Engineer: The target is curlin from Roseobacteraceae, possibly one domain of it.

Target sequence: MKKIFATVAVSALLSGAAYAQNISIVDQGGFFNNQTTMQAGANLAMTGQYGLANGAFTGQNGSGNFSGTLQVGGWNGSVTTQAGHLNAAGTSQFGTGHYSNTNQVGVGNGSNTIQVDGVSPH

Starting binder sequence: ESLLARLRREYGAFPPVPVSPEEAEAIAEISRRAADEQESEETREFLRDVAEIADRGYAVQPFPPPN

In silico complex, binder last:
Amino acid sequence: MKKIFATVAVSALLSGAAYAQNISIVDQGGFFNNQTTMQAGANLAMTGQYGLANGAFTGQNGSGNFSGTLQVGGWNGSVTTQAGHLNAAGTSQFGTGHYSNTNQVGVGNGSNTIQVDGVSPH
Amino acid sequence: ESLLARLRREYGAFPPVPVSPEEAEAIAEISRRAADEQESEETREFLRDVAEIADRGYAVQPFPPPN
């Protein structure tokens, strides 16, 4: 039997793709997590931070841009900036001390970033 | 319908992505440990689901928590 995720946030995501408004969904669990979302136009941002002292910034200027950020652990930092239309960025950080900076300019750009403890960068 | 297809349908543009076995193990351990530290039952369940998806070899991204 497969698990079924709750659909409330998914409904807001689908509505955000519709037009004419910015939507930001934020969930923070733990201690001293900080995030800032700045949106101009009609964009969707989702941020989940779970643990200690995670930091996230999302900036979107344009329409149809989508950004999702997931931080699980501690002392993770993420910056996502999108300028234009229909850009999509996903960032997941698992563990301690990861940093990501994603910048998209244009139309229809896609980015996936996954950072995990115990995987040597070398 | 696979779990991956269901997640894609429910969370939009960012389906789970395949990762190495080593990455999957780390994600699962980190996510389960984080779940044990959460006060909200919904958040614990979400993080345990993230770990279960990692057990199948995938990393969830982006993923709003259930309410």

Analyst: Every structure and outcome here is computed rather than measured.

Engineer: After E23N/A59N, how well does this binder bind?

Analyst: Less well, by prediction. Binder E23, in helix 2, rests against target V119, and A59, in strand 2, against target I114. The variant has no reliable placement. A polar amide may suit that isoleucine poorly, but either substitution could be responsible.

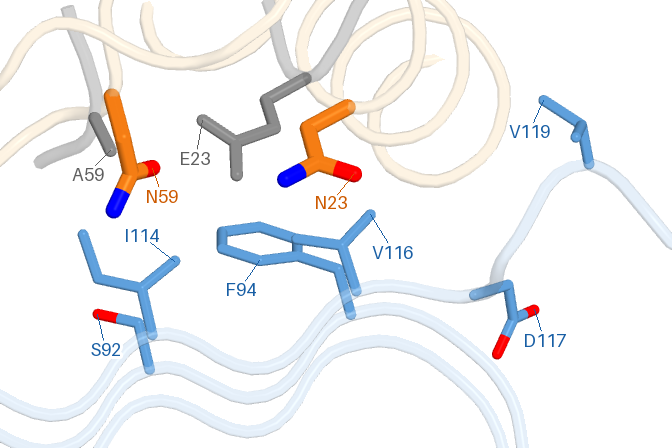
E23N/A59N near target I114 and V119, with old side chains gray, new ones orange and target residues blue. In every panel, a dashed line is a polar contact in that particular model; some don't hold up in repeat predictions, and the text doesn't count them.

Engineer: Does I30V/R48E undermine what the working design does well?

Analyst: No, it is predicted to keep pace, and isn't adopted. In helix 2, the smaller valine keeps target V72 and F94 but loses G95 and D117. The binder shifts, bringing its E23 against target V116, which may compensate. Position 48, in helix 3, has no lasting contact with either charge.

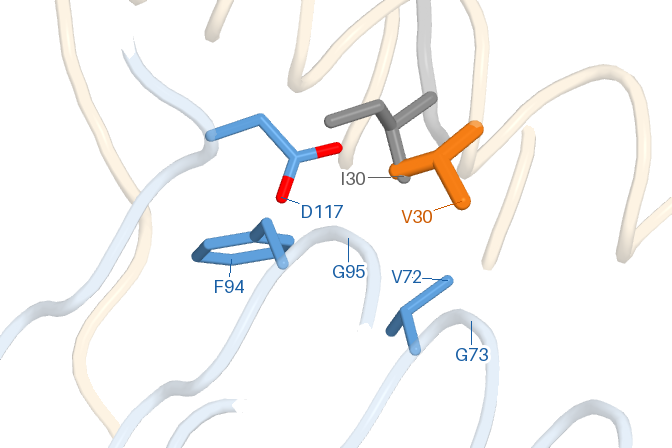
I30V beside target V72, F94, G95 and D117.

Engineer: Is E23M/E52K favourable?

Analyst: The prediction is unfavourable. Methionine might seem suited to target V119, yet no dependable pose emerges. Binder E52, in helix 3, has no regular contact to lose, though reversing its charge could matter indirectly. The contacts don't settle the cause.

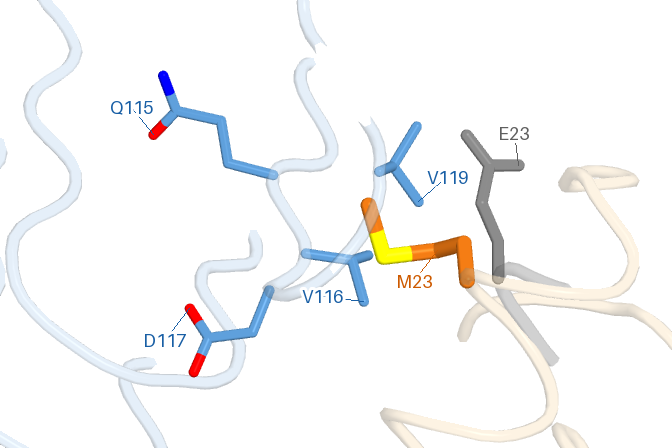
E23M, laid onto the earlier pose, near target V116 and V119.

Engineer: Does E23D bind more tightly than the working design?

Analyst: No, predicted binding is essentially unchanged, so E23 stays. The pose moves, and the shorter acid meets target V116 instead of V119. That particular contact with V119 appears replaceable.

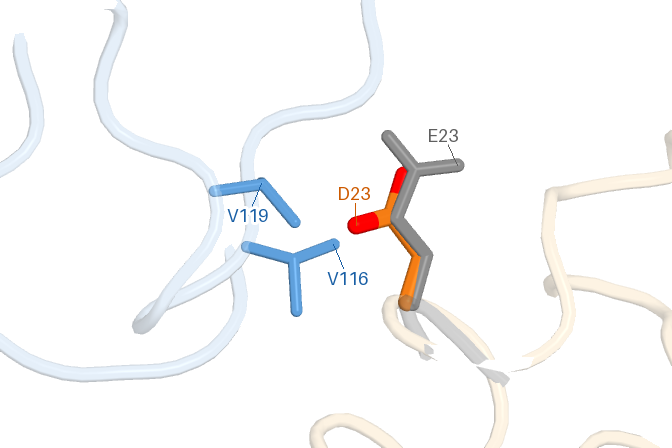
E23D with target V116 and V119.

Engineer: How would binding shift with L3K/L7D?

Analyst: It probably wouldn't, and both leucines stay. These helix 1 positions make no consistent target contact before or after, which may explain why charges are tolerated. Binder E23 picks up target V116 as the pose adjusts.

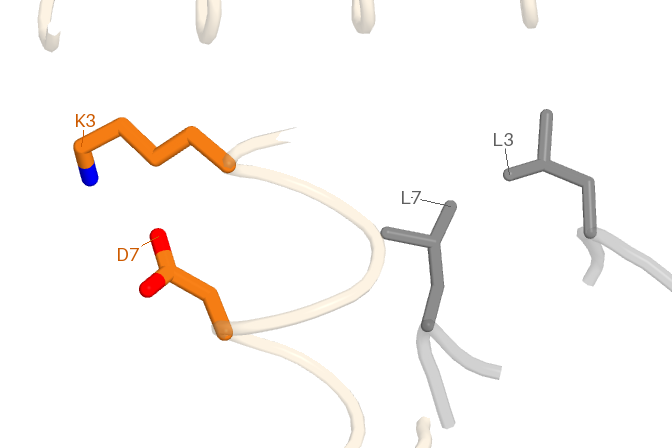
L3K/L7D, with the old binder laid onto the new pose and no target residue close enough to draw.

Engineer: Does A26P/I27L help or hurt?

Analyst: It hurts predicted binding. In helix 2, A26 grazes target V116 and D117, while I27 sits against target F94 and V116. The variant's placement is uncertain. Proline lacks the backbone hydrogen-bond donor a helix needs and may distort this one, though leucine's different branching could also contribute.

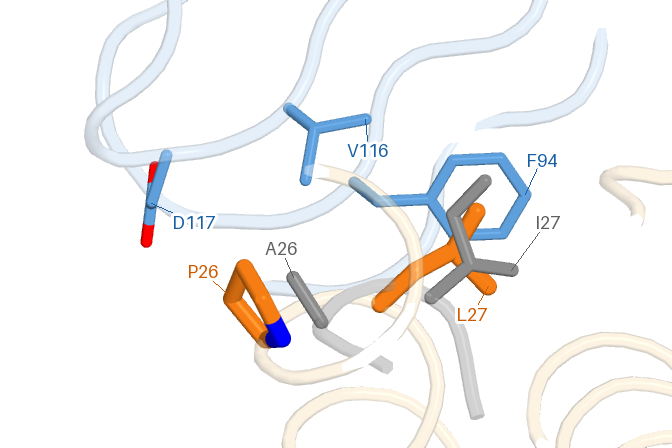
A26P/I27L near target F94, V116 and D117.

Engineer: After Q61V, how well does the binder bind?

Analyst: Probably better, and this becomes the working design. In strand 2, glutamine hydrogen-bonds to the backbone of target G90 and T113. Valine gives up those bonds, keeps the packing against G90 and N112, and adds target I114 in a shifted pose. Its branched, nonpolar side chain favours strands, and that plus the added packing plausibly outweighs the lost bonds.

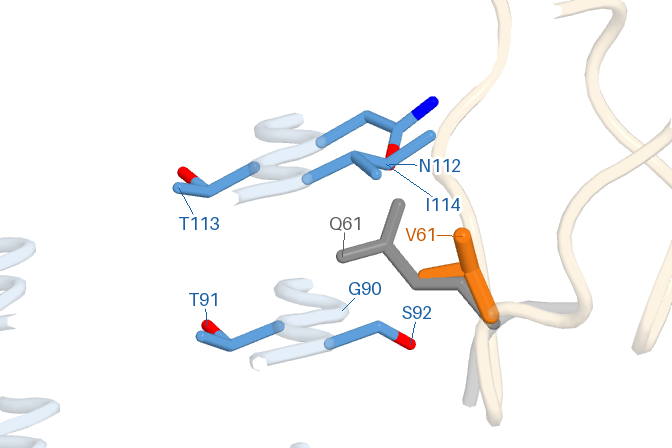
Q61V among target G90, N112, T113 and I114.

Engineer: Does Q38L/F46D/P65E undermine the working design?

Analyst: Yes, in the prediction it does. Loop residue L38 keeps target G29 and adds Y50. But in helix 3, aspartate loses the phenylalanine's contacts with target Y50 and L70. Loop position 65 and binder V61 both lose target N112 as the pose changes. Stripping an aromatic ring from a hydrophobic patch is the likeliest cost, though this round doesn't isolate it.

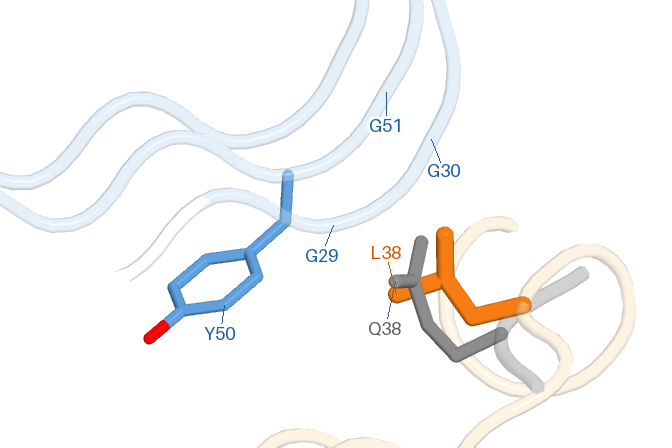
Q38L beside target G29 and Y50.

Engineer: Is L7R favourable?

Analyst: It is predicted to be neutral, and isn't kept. In the working design's pose, L7 only brushes target V10. Arginine brushes target M1 instead, and binder F63 loses target A88. Position 7 again looks peripheral.

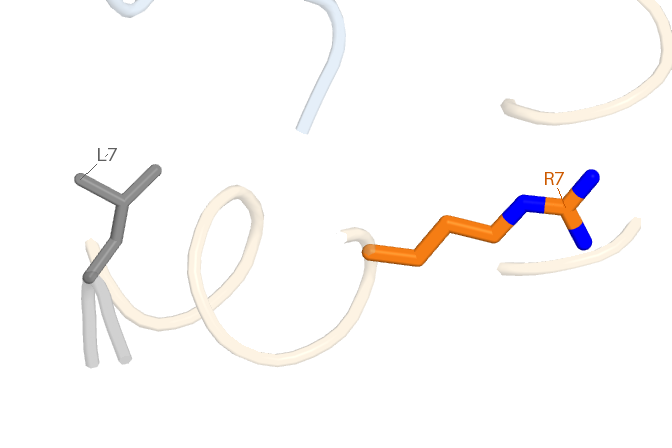
L7R, with the old binder laid onto the new pose and no target residue near enough to show.

Engineer: Does E23Y/E42P bind more tightly?

Analyst: No, predicted binding is far weaker. Binder E23 now only skims target V116, while E42, in helix 3, lies against target K2. The variant finds no convincing pose. Proline removes an acid beside a lysine and may disturb the helix, while tyrosine adds bulk at 23. Their effects can't be separated.

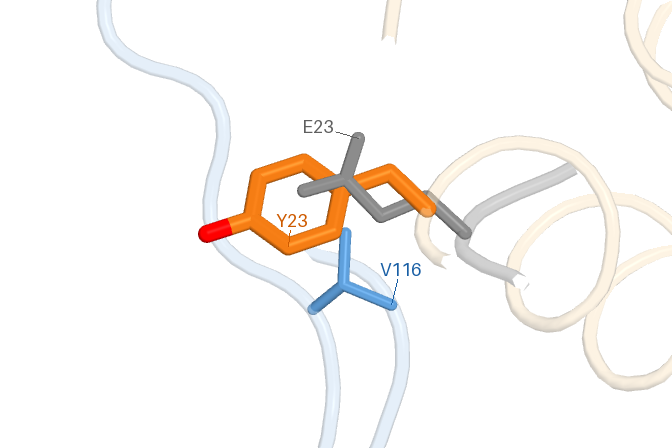
E23Y near target V116.

Engineer: How would binding shift with F14I/V61Y/F63Y?

Analyst: It would likely weaken. Binder loop residue F14 covers target M46 and F66, whereas isoleucine merely grazes target F5 in an altered pose. Y61 hydrogen-bonds to the backbone of target G90 and S111 but loses I114. In the following loop, Y63 retains target F66 and A88. The lost hydrophobic packing may cost more than the new bonds return.

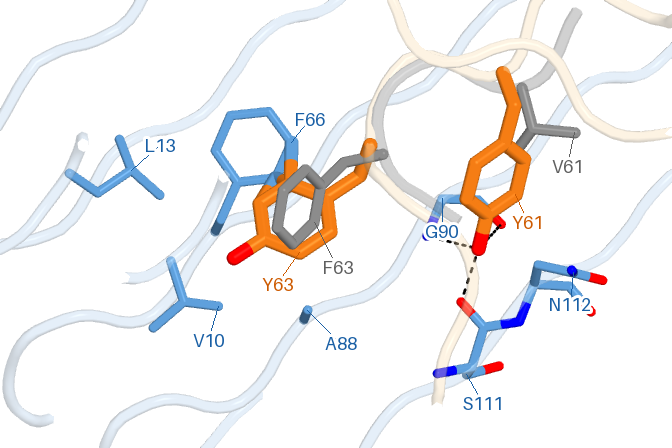
V61Y/F63Y with target F66, A88, G90, S111 and N112.

Engineer: Does L3N/A34L help or hurt?

Analyst: It is expected to hurt. Binder position 3 leaves target A6 and V10 for I25 and V26, hydrogen-bonding to the latter's backbone. In helix 2, A34 scarcely reaches target V72, while leucine presses against it and G51. The binder moves, and its I30 trades target F94 and D117 for G73. New contacts may be displacing more useful ones.

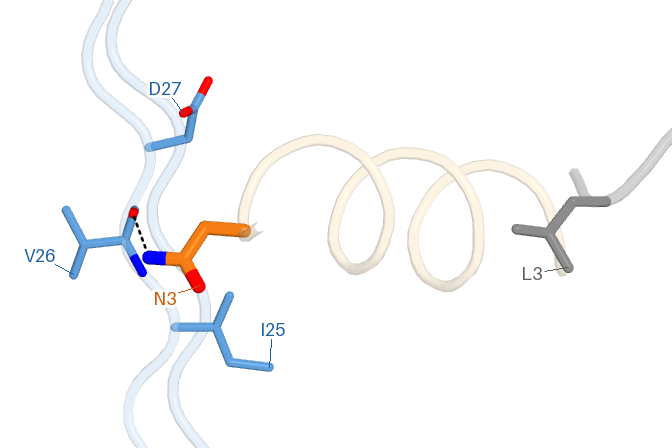
L3N, with the old binder laid onto the new pose, near target I25, V26 and D27.

Engineer: After P15F/F63R, how well does it bind?

Analyst: Far better, by prediction, and both substitutions join the working design. In strand 1, F15 lightly touches target N112, where proline had no stable contact. R63 keeps target F66, swaps A88 for A89 and G90, and hydrogen-bonds to N112 and the backbone of S111. Binder E22 gains target V119 and P62 gains T91, while V61 loses N112. Arginine's long stem can pack while its tip donates hydrogen bonds, an attractive explanation, but replacing a strand proline may help too.

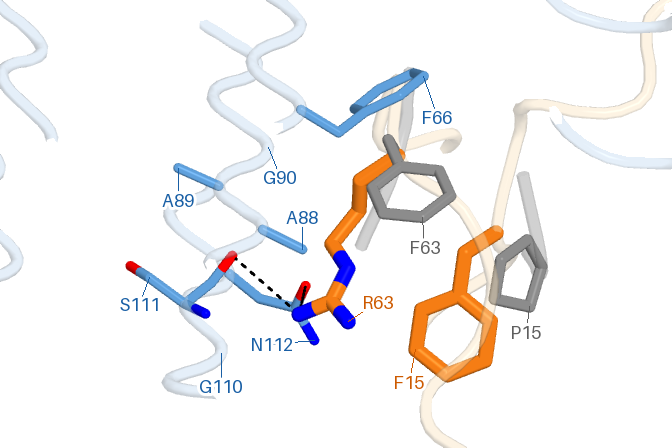
P15F/F63R near target F66, A89, G90, S111 and N112.

Engineer: Does E22A/Q38M undermine the working design?

Analyst: No, it keeps pace in the prediction, and isn't carried forward. In helix 2, alanine still reaches target V119, as glutamate does. M38 keeps target G29 and adds Y50, but that extra packing brings no evident gain in this pair.

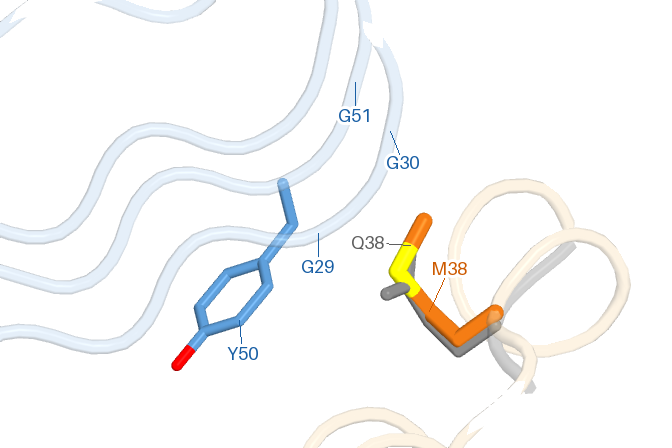
Q38M next to target G29 and Y50.

Engineer: Is E22W/E42W favourable?

Analyst: It is computed to be unfavourable. Binder W22 has only a glancing contact with target V119. W42 lies against target K3, as E42 now does, but without a complementary charge. Binder E10 gains a backbone hydrogen bond with target T7. Losing the acid or accommodating the bulky rings could explain the decline.

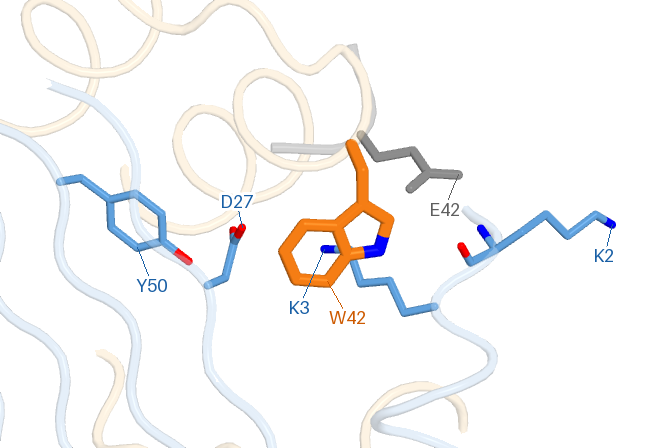
E42W near target K2, K3, D27 and Y50.

Engineer: Does V17F/Q38M/P65K bind more tightly?

Analyst: Yes, it is predicted to, and all three are kept. In strand 1, phenylalanine offers target I114 a larger hydrophobic surface than valine. M38 again adds target Y50, position 65 has no persistent contact either way, and binder R63 gains target A88. Since Q38M with E22A makes little difference, V17F or P65K may contribute, but neither is tested alone.

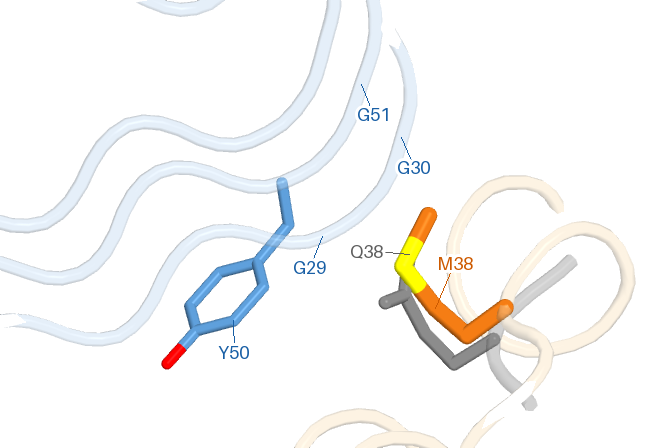
Q38M with target G29, G30, Y50 and G51.

Engineer: Which design is best overall?

Analyst: This one, carrying P15F/V17F/Q38M/Q61V/F63R/P65K. Its predicted binding is far better than the starting design's, and its interface is modelled with confidence.

Final sequence: ESLLARLRREYGAFFPFPVSPEEAEAIAEISRRAADEMESEETREFLRDVAEIADRGYAVVPRPKPN

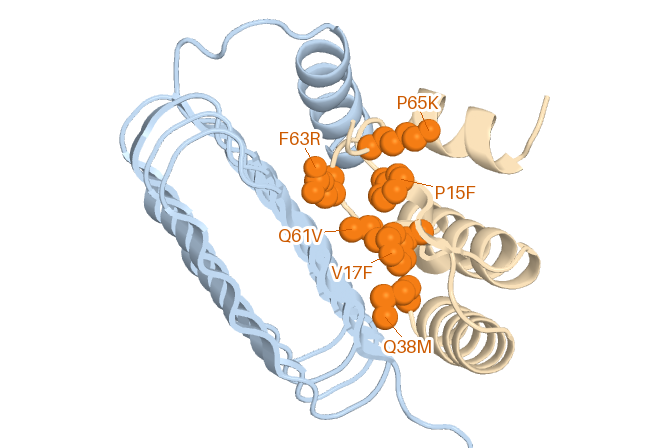
The whole final complex, with the target pale blue, the binder pale orange and side chains that differ from the start as orange spheres.

Engineer: What does this target want from a binder?

Analyst: The predictions favour broad hydrophobic coverage of its strands. Binder I27, I30 and V50 cover target F94, while M38, T43, F46 and L47 gather around target Y50. Binder F17, A59 and V61 meet target I114, and F14 covers target M46. Valine at 61 is the one gain traced to a single substitution.

Polar contacts complete the interface. Binder V60 and P62 make backbone hydrogen bonds with target S92 and G68. At 63, the favoured design has a long hydrogen-bond donor reaching target S111 and N112, and at 42 an acid beside target K3.

The predictions argue against prolines in helices 2 and 3, a charge at 46, losing the ring at 14, and large aromatics at 22, 23, 42 or 61, though each warning comes from combined substitutions. Extra contacts or hydrogen bonds are no guarantee of improvement, especially when existing hydrophobic packing is lost.